The chemical problem at this site on HybE, a [NiFe]-hydrogenase assembly chaperone from an unclassified Neptuniibacter, was that greasy and polar groups lay close together. A binder had to cover aliphatic and aromatic side chains while finding partners for the hydroxyls, amides and charges scattered among them. All structures here were modelled, and whether binding rose or fell was a computed prediction that no experiment checked.

The target sequence, possibly one domain of the protein: MDLLQQLKASYQEVALSMAELEFYNPALQVDVVEGSVLEGSCLAVLITPWCMNLILTPDEKADYDRAQVGSKKIVSLPSGSYEFLYAGSEALGAYGSCSLFSPMLEFADQEAAVLTAEEVLKAVLDNENCGKTDLQLAKEAQKREQQVRAEQASAVNAKTKDGLSRRKFMTAAFSDGS

The starting binder, a 70-residue miniprotein: QNLYEEALEKAKKYLKDYEDIEEISDNAEVFFEPAGEDSEILVIKQDGKEYVFFFEDGELIKVYIRDLNN

The binder presented a four-stranded sheet. Its first strand ran past the target's N53, L85, Y95 and S97, while the other strands faced the target helix carrying Y11, V14, S17 and M18. Each round tested one mutation on the parent, meaning the best design up to that point.

## Round 1: V52→S

With V52→S, in the binder's third strand, predicted affinity was lower, and the starting design stayed the parent. The valine had rested against the target's V14 and M18, whereas the serine only grazed S17 and M18. A small hydroxyl side chain probably left this hydrophobic part of the helix poorly covered. New contacts elsewhere, including binder K62 with target L21, did not make up the difference.

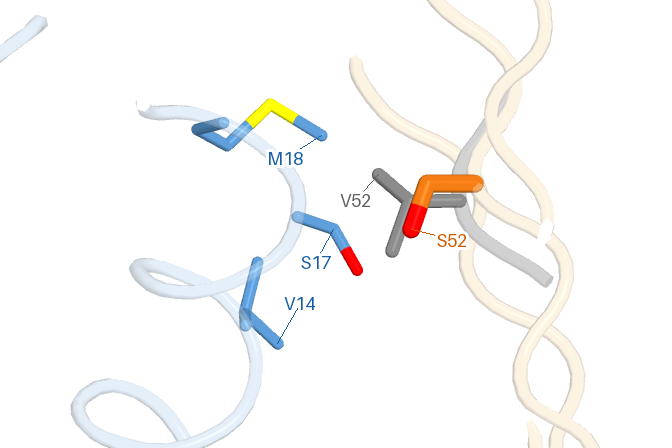
V52→S beside target V14, S17 and M18, with the old side chain in gray, the new one in orange and target residues in blue. Dashes in these pictures mark polar contacts in a single prediction; only those that persist from model to model count as bonds in the text.

## Round 2: P34→Q

P34→Q, in the first strand, gave higher predicted affinity and became the new parent. Like the proline, the glutamine hydrogen-bonded through its backbone to target N53 and lay against L85, although the contact with S97 dropped away. Further along, the backbone of binder E37 gained a hydrogen bond to target S99. Proline restricts backbone geometry and has no amide hydrogen, so replacing it may have let the strand and the following loop settle better against the target.

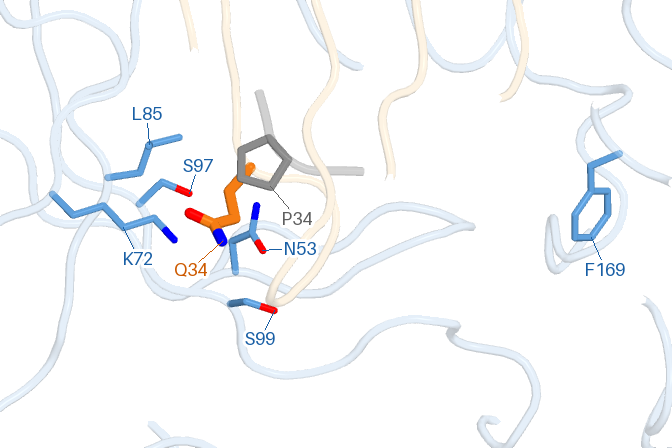
P34→Q with target N53, K72, L85, S97, S99 and F169.

## Round 3: E37→Y

Predicted affinity was about the same after E37→Y, so the parent kept its glutamate. Both versions of this loop residue bonded to target S99 through the backbone. A main-chain interaction can survive a drastic change of side chain, which would explain why trading a carboxylate for an aromatic ring mattered so little.

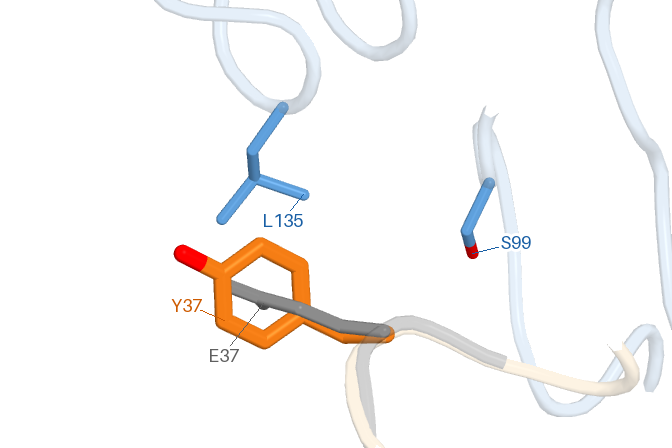
E37→Y near target S99 and L135.

## Round 4: Q34→E

Q34→E made predicted affinity far lower and was discarded. Locally, little looked amiss: the glutamate kept the backbone bond to target N53 and the contact with L85, and added a hydrogen bond to the backbone of S99. Elsewhere, however, binder F32 lost target L85, E33 stopped leaning on Y95, and V52 lost M18.

Glutamine and glutamate are nearly the same shape, so charge was the likely culprit. A carboxylate is costly to pull out of water, and this one sat against a leucine and next to the binder's already acidic E33. Both proline and glutamine had avoided that cost by being neutral.

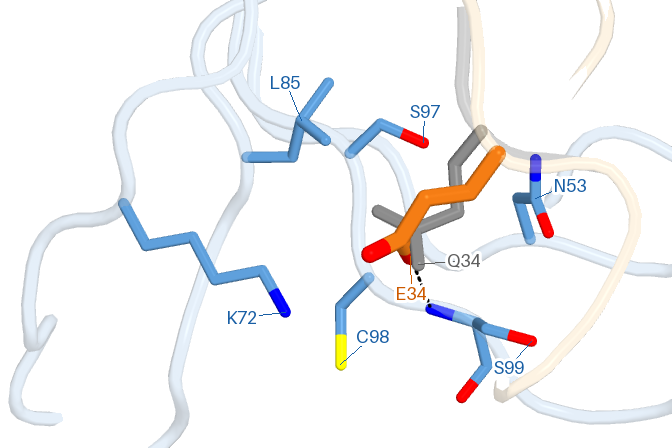
Q34→E among target N53, K72, L85, S97, C98 and S99.

## Round 5: F54→V

The third-strand mutation F54→V left predicted affinity essentially unchanged and was not kept. The phenylalanine had reached the target's M18 and F23, while the shorter valine made no lasting contact, and binder I41 also lost M18. Meanwhile, binder N2 and L3 picked up target G70, and Y64 picked up E20. Either these gains offset the loss or the ring had contributed less than its position suggested.

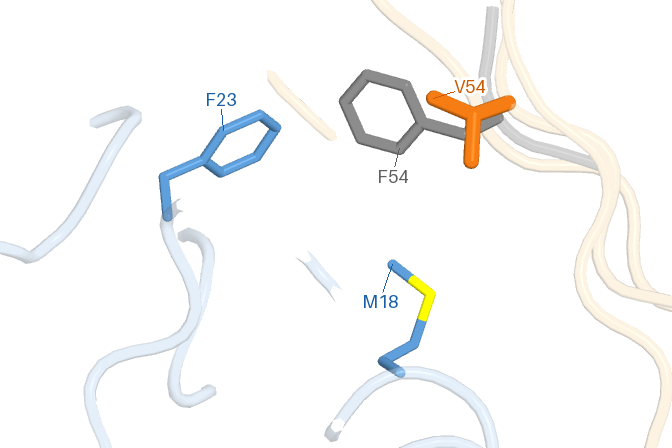
F54→V facing target M18 and F23.

## Round 6: Y64→M

Predicted affinity was higher with Y64→M, in the fourth strand, and this design took over as parent. The tyrosine had touched target S17, M18 and L21. Methionine held all of these and reached E20 as well. Its flexible, largely nonpolar chain may have followed the end of the helix better than a rigid ring could.

The neighbours shifted too: binder R66 let go of target S17, V52 lost M18, and N2 and L3 met G70. Similar G70 contacts had appeared in round 5 without a net benefit, so they were a weak explanation for the gain.

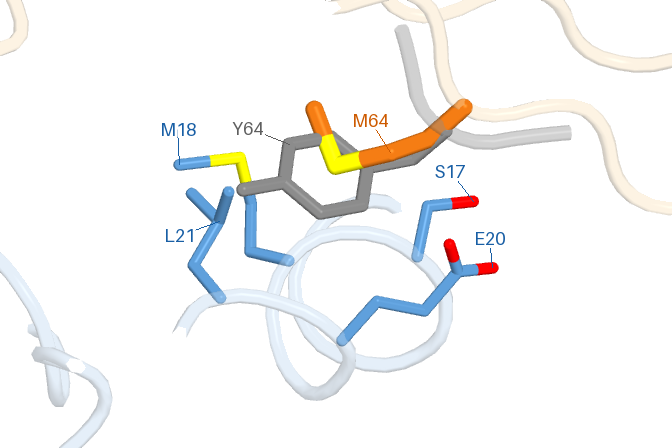
Y64→M against target S17, M18, E20 and L21.

## Round 7: E40→D

Shortening a second-strand acid with E40→D led to lower predicted affinity, and the glutamate was retained. It had only brushed target L85, and the aspartate had no persistent partner. Binder N2 and L3 lost G70, while Q34, V52 and F54 gained contacts, so the interface offered no clear explanation. Aspartate is generally less comfortable in a β-strand than glutamate, and the cost may have arisen within the binder's own sheet.

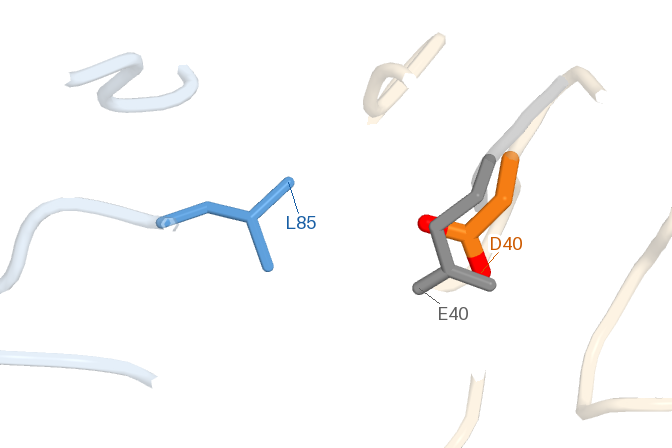
E40→D near target L85.

## Round 8: E33→D

E33→D, in the first strand, produced higher predicted affinity and was carried forward as the parent. The glutamate had hydrogen-bonded to target Y11, N53, Y95 and S97. The aspartate gave up N53 but kept the bonds to those hydroxyl-bearing residues, and still nestled against Y11, A87 and Y95.

Around it, binder Q34 gained a bond to the backbone of target S97, I41 met Y11 and V52 met V14, although N2 and L3 lost G70. The shorter acid plausibly satisfied the hydroxyl cluster while letting the sheet seat more snugly. Unlike position 40, this position had surrounding donors that could reward a compact carboxylate.

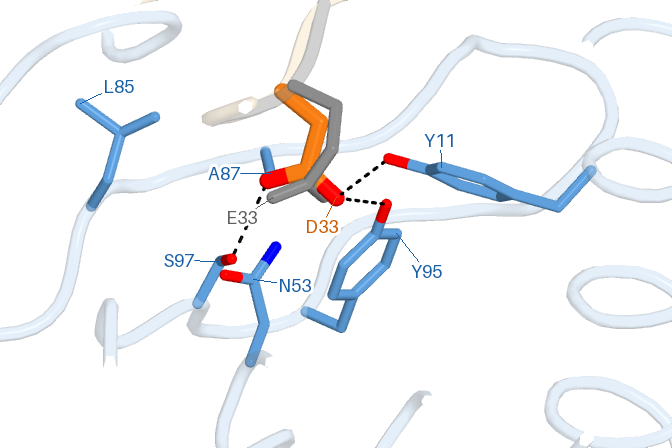
E33→D, with the old binder laid onto the new pose, among target Y11, N53, L85, A87, Y95 and S97.

## Round 9: V30→I

V30→I made no real difference to predicted affinity, and the parent stood. Both residues, in the binder's first strand, merely skimmed the target's Y64 and its G88 to E90 loop. The extra carbon apparently found nothing to fill.

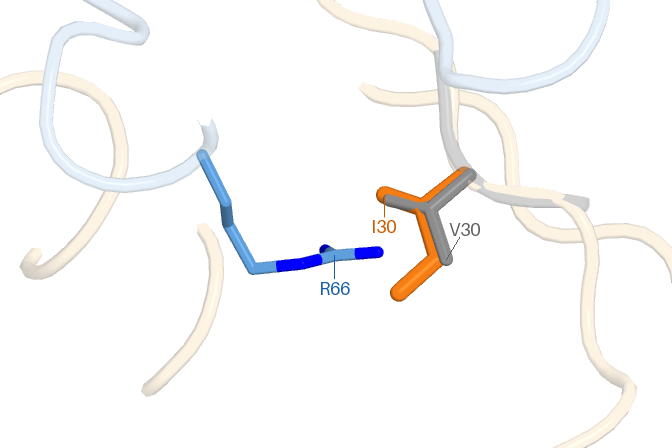
V30→I near target R66.

## Round 10: K62→E

Reversing a fourth-strand charge with K62→E left predicted affinity level, so the lysine stayed. The glutamate kept the contact with target L21 and formed salt bridges to the target's R166 and K168, while binder M64 lost E20 and N2 regained G70. Exposed salt bridges often recover little more than the cost of shedding water and immobilising long side chains, which may have been the case here.

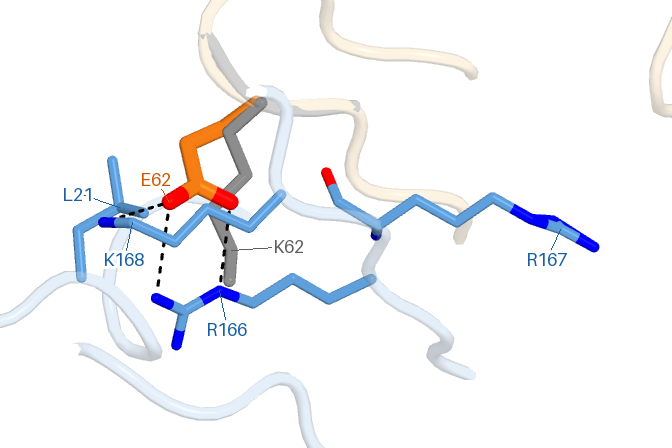
K62→E, with the old binder laid onto the new pose, beside target L21, R166, R167 and K168.

## Round 11: F31→L

After F31→L, predicted affinity was much as before, and the mutation was dropped. The first-strand phenylalanine had touched target L7, Y11, G88, S89, L92 and Y95. Leucine kept only Y11, G88 and S89, while binder R66 formed a salt bridge with target E13. Covering the nearer part of this patch may have been enough, though the contacts alone would have suggested a loss.

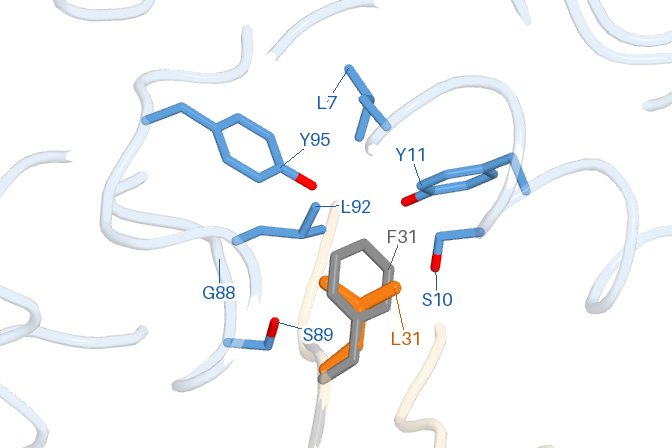
F31→L with target L7, S10, Y11, G88, S89, L92 and Y95.

## Round 12: V52→I

V52→I yielded similar predicted affinity and did not displace the parent. Isoleucine still met target V14 but no longer S17, and binder V43 lost its own contact with V14. Taken with the serine in round 1, this suggested that position 52 needed a nonpolar side chain, and that valine already supplied enough bulk.

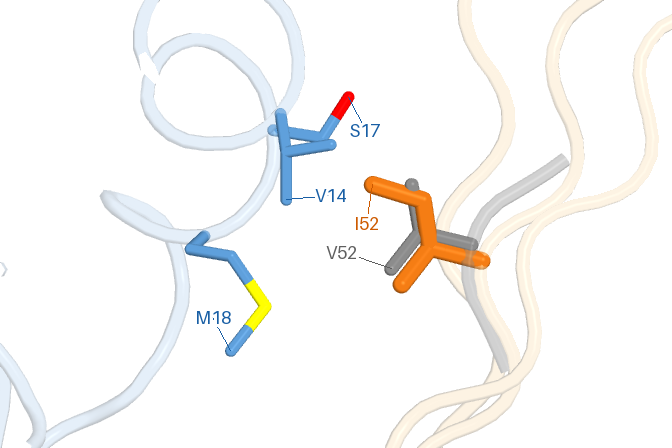
V52→I facing target V14, S17 and M18.

## Round 13: E50→Q

Predicted affinity held steady with E50→Q, which was not adopted. The third-strand glutamate had hydrogen-bonded to target S17 while sitting close to the like-charged E13. Glutamine kept the S17 bond and turned the encounter with E13 into a hydrogen bond. The repulsion had probably been mild, perhaps softened by water or nearby basic residues on the binder.

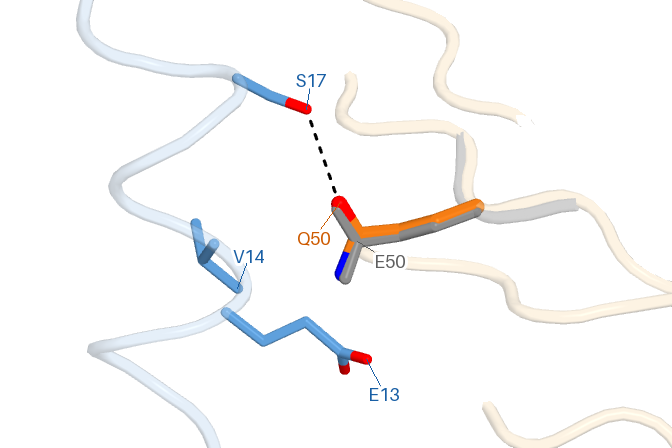
E50→Q beside target E13, V14 and S17.

## Round 14: E29→T

E29→T neither raised nor lowered predicted affinity appreciably, and the parent was unchanged. The glutamate, early in the first strand, had made only glancing contact with target A91, and the threonine had no regular partner. This position seemed to lie at the margin of the interface.

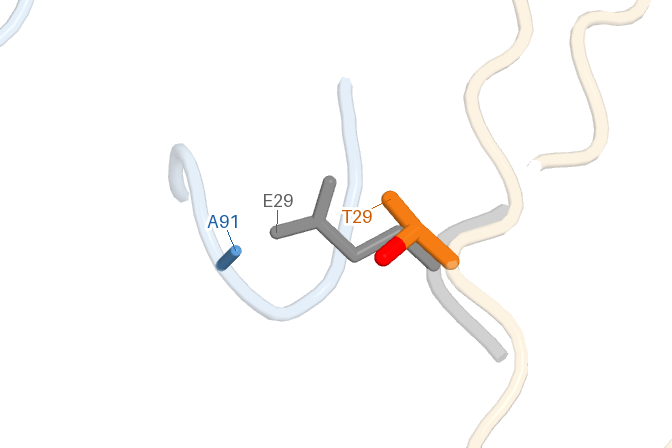
E29→T near target A91.

## Round 15: E50→Y

With E50→Y, predicted affinity was comparable to the parent's, so the glutamate remained. Tyrosine traded the hydrogen bond to target S17 for contact with E13 and V14, while binder V43 and V52 both lost V14, as though the ring had taken their place. Binder F32 also lost target L85, R66 paired with E13, and N2 and L3 returned to G70. An acid, an amide and an aromatic had now fared alike at position 50, suggesting a tolerant spot.

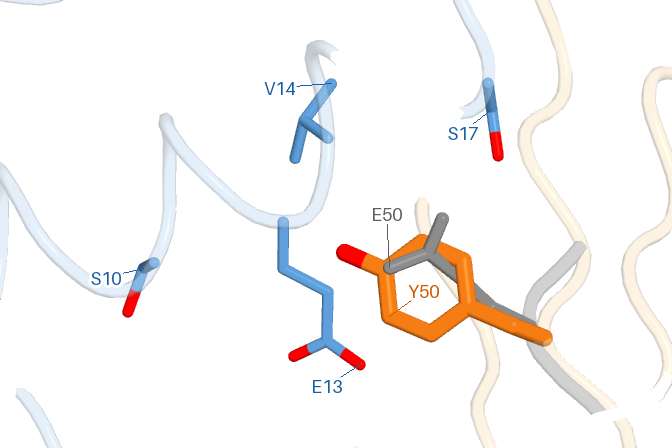
E50→Y alongside target S10, E13, V14 and S17.

## Round 16: E56→A

Trimming a third-strand side chain with E56→A had little effect on predicted affinity, and it was not carried forward. The glutamate had scarcely reached target T171, and alanine did not engage the target, so there was presumably little to lose. Binder N2 again touched target G70 without a net gain.

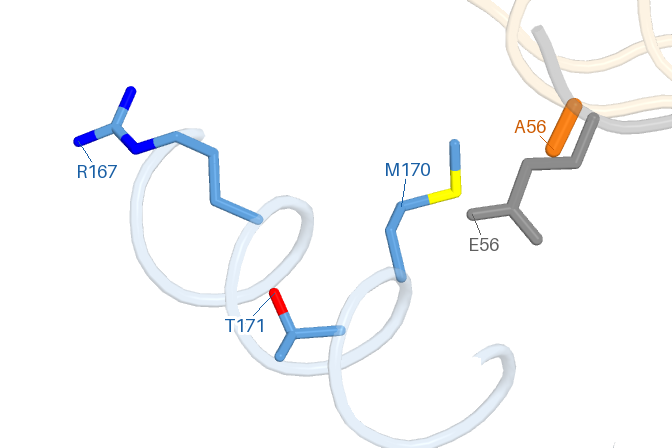
E56→A near target R167, M170 and T171.

## The resulting design

The best design overall came from round 8 and carried E33→D + P34→Q + Y64→M. Its predicted affinity was far higher than that of the starting binder, and its interface was modelled with confidence.

The final sequence: QNLYEEALEKAKKYLKDYEDIEEISDNAEVFFDQAGEDSEILVIKQDGKEYVFFFEDGELIKVMIRDLNN

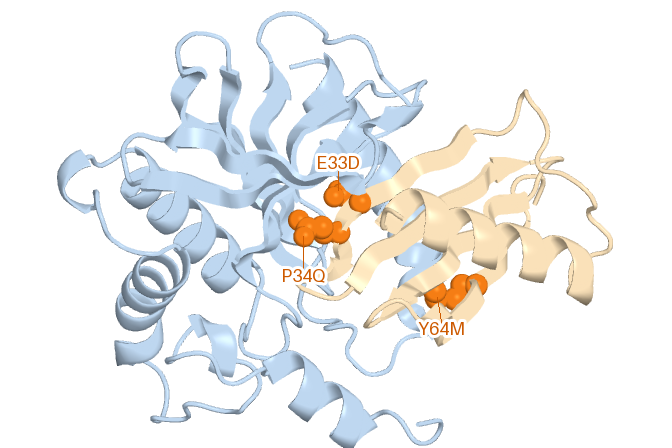
The whole final complex, with the target in pale blue, the binder in pale orange and the side chains that differ from the start as orange spheres.

## What this target wanted from a binder

The predictions favored a closely fitted first strand, with a short acid at binder position 33 among the hydroxyls of target Y11, Y95 and S97. Next to it, they favored neutral glutamine at 34, lying against target L85 and bonding to N53 and S97. Binder F31 and F32 added nonpolar cover alongside, although leucine served about as well at 31.

Along the target helix, the models preferred valine or isoleucine at binder position 52, over V14, and flexible methionine at 64, across S17, M18, E20 and L21. Binder I41 and V43 supported this face but were never varied. Positions 29, 30, 37, 50, 54, 56 and 62 tolerated the substitutions tried, and extra salt bridges or bulk there brought no predicted reward.

The changes to avoid, on these predictions, were serine at 52, aspartate at 40 and, above all, a negative charge at 34.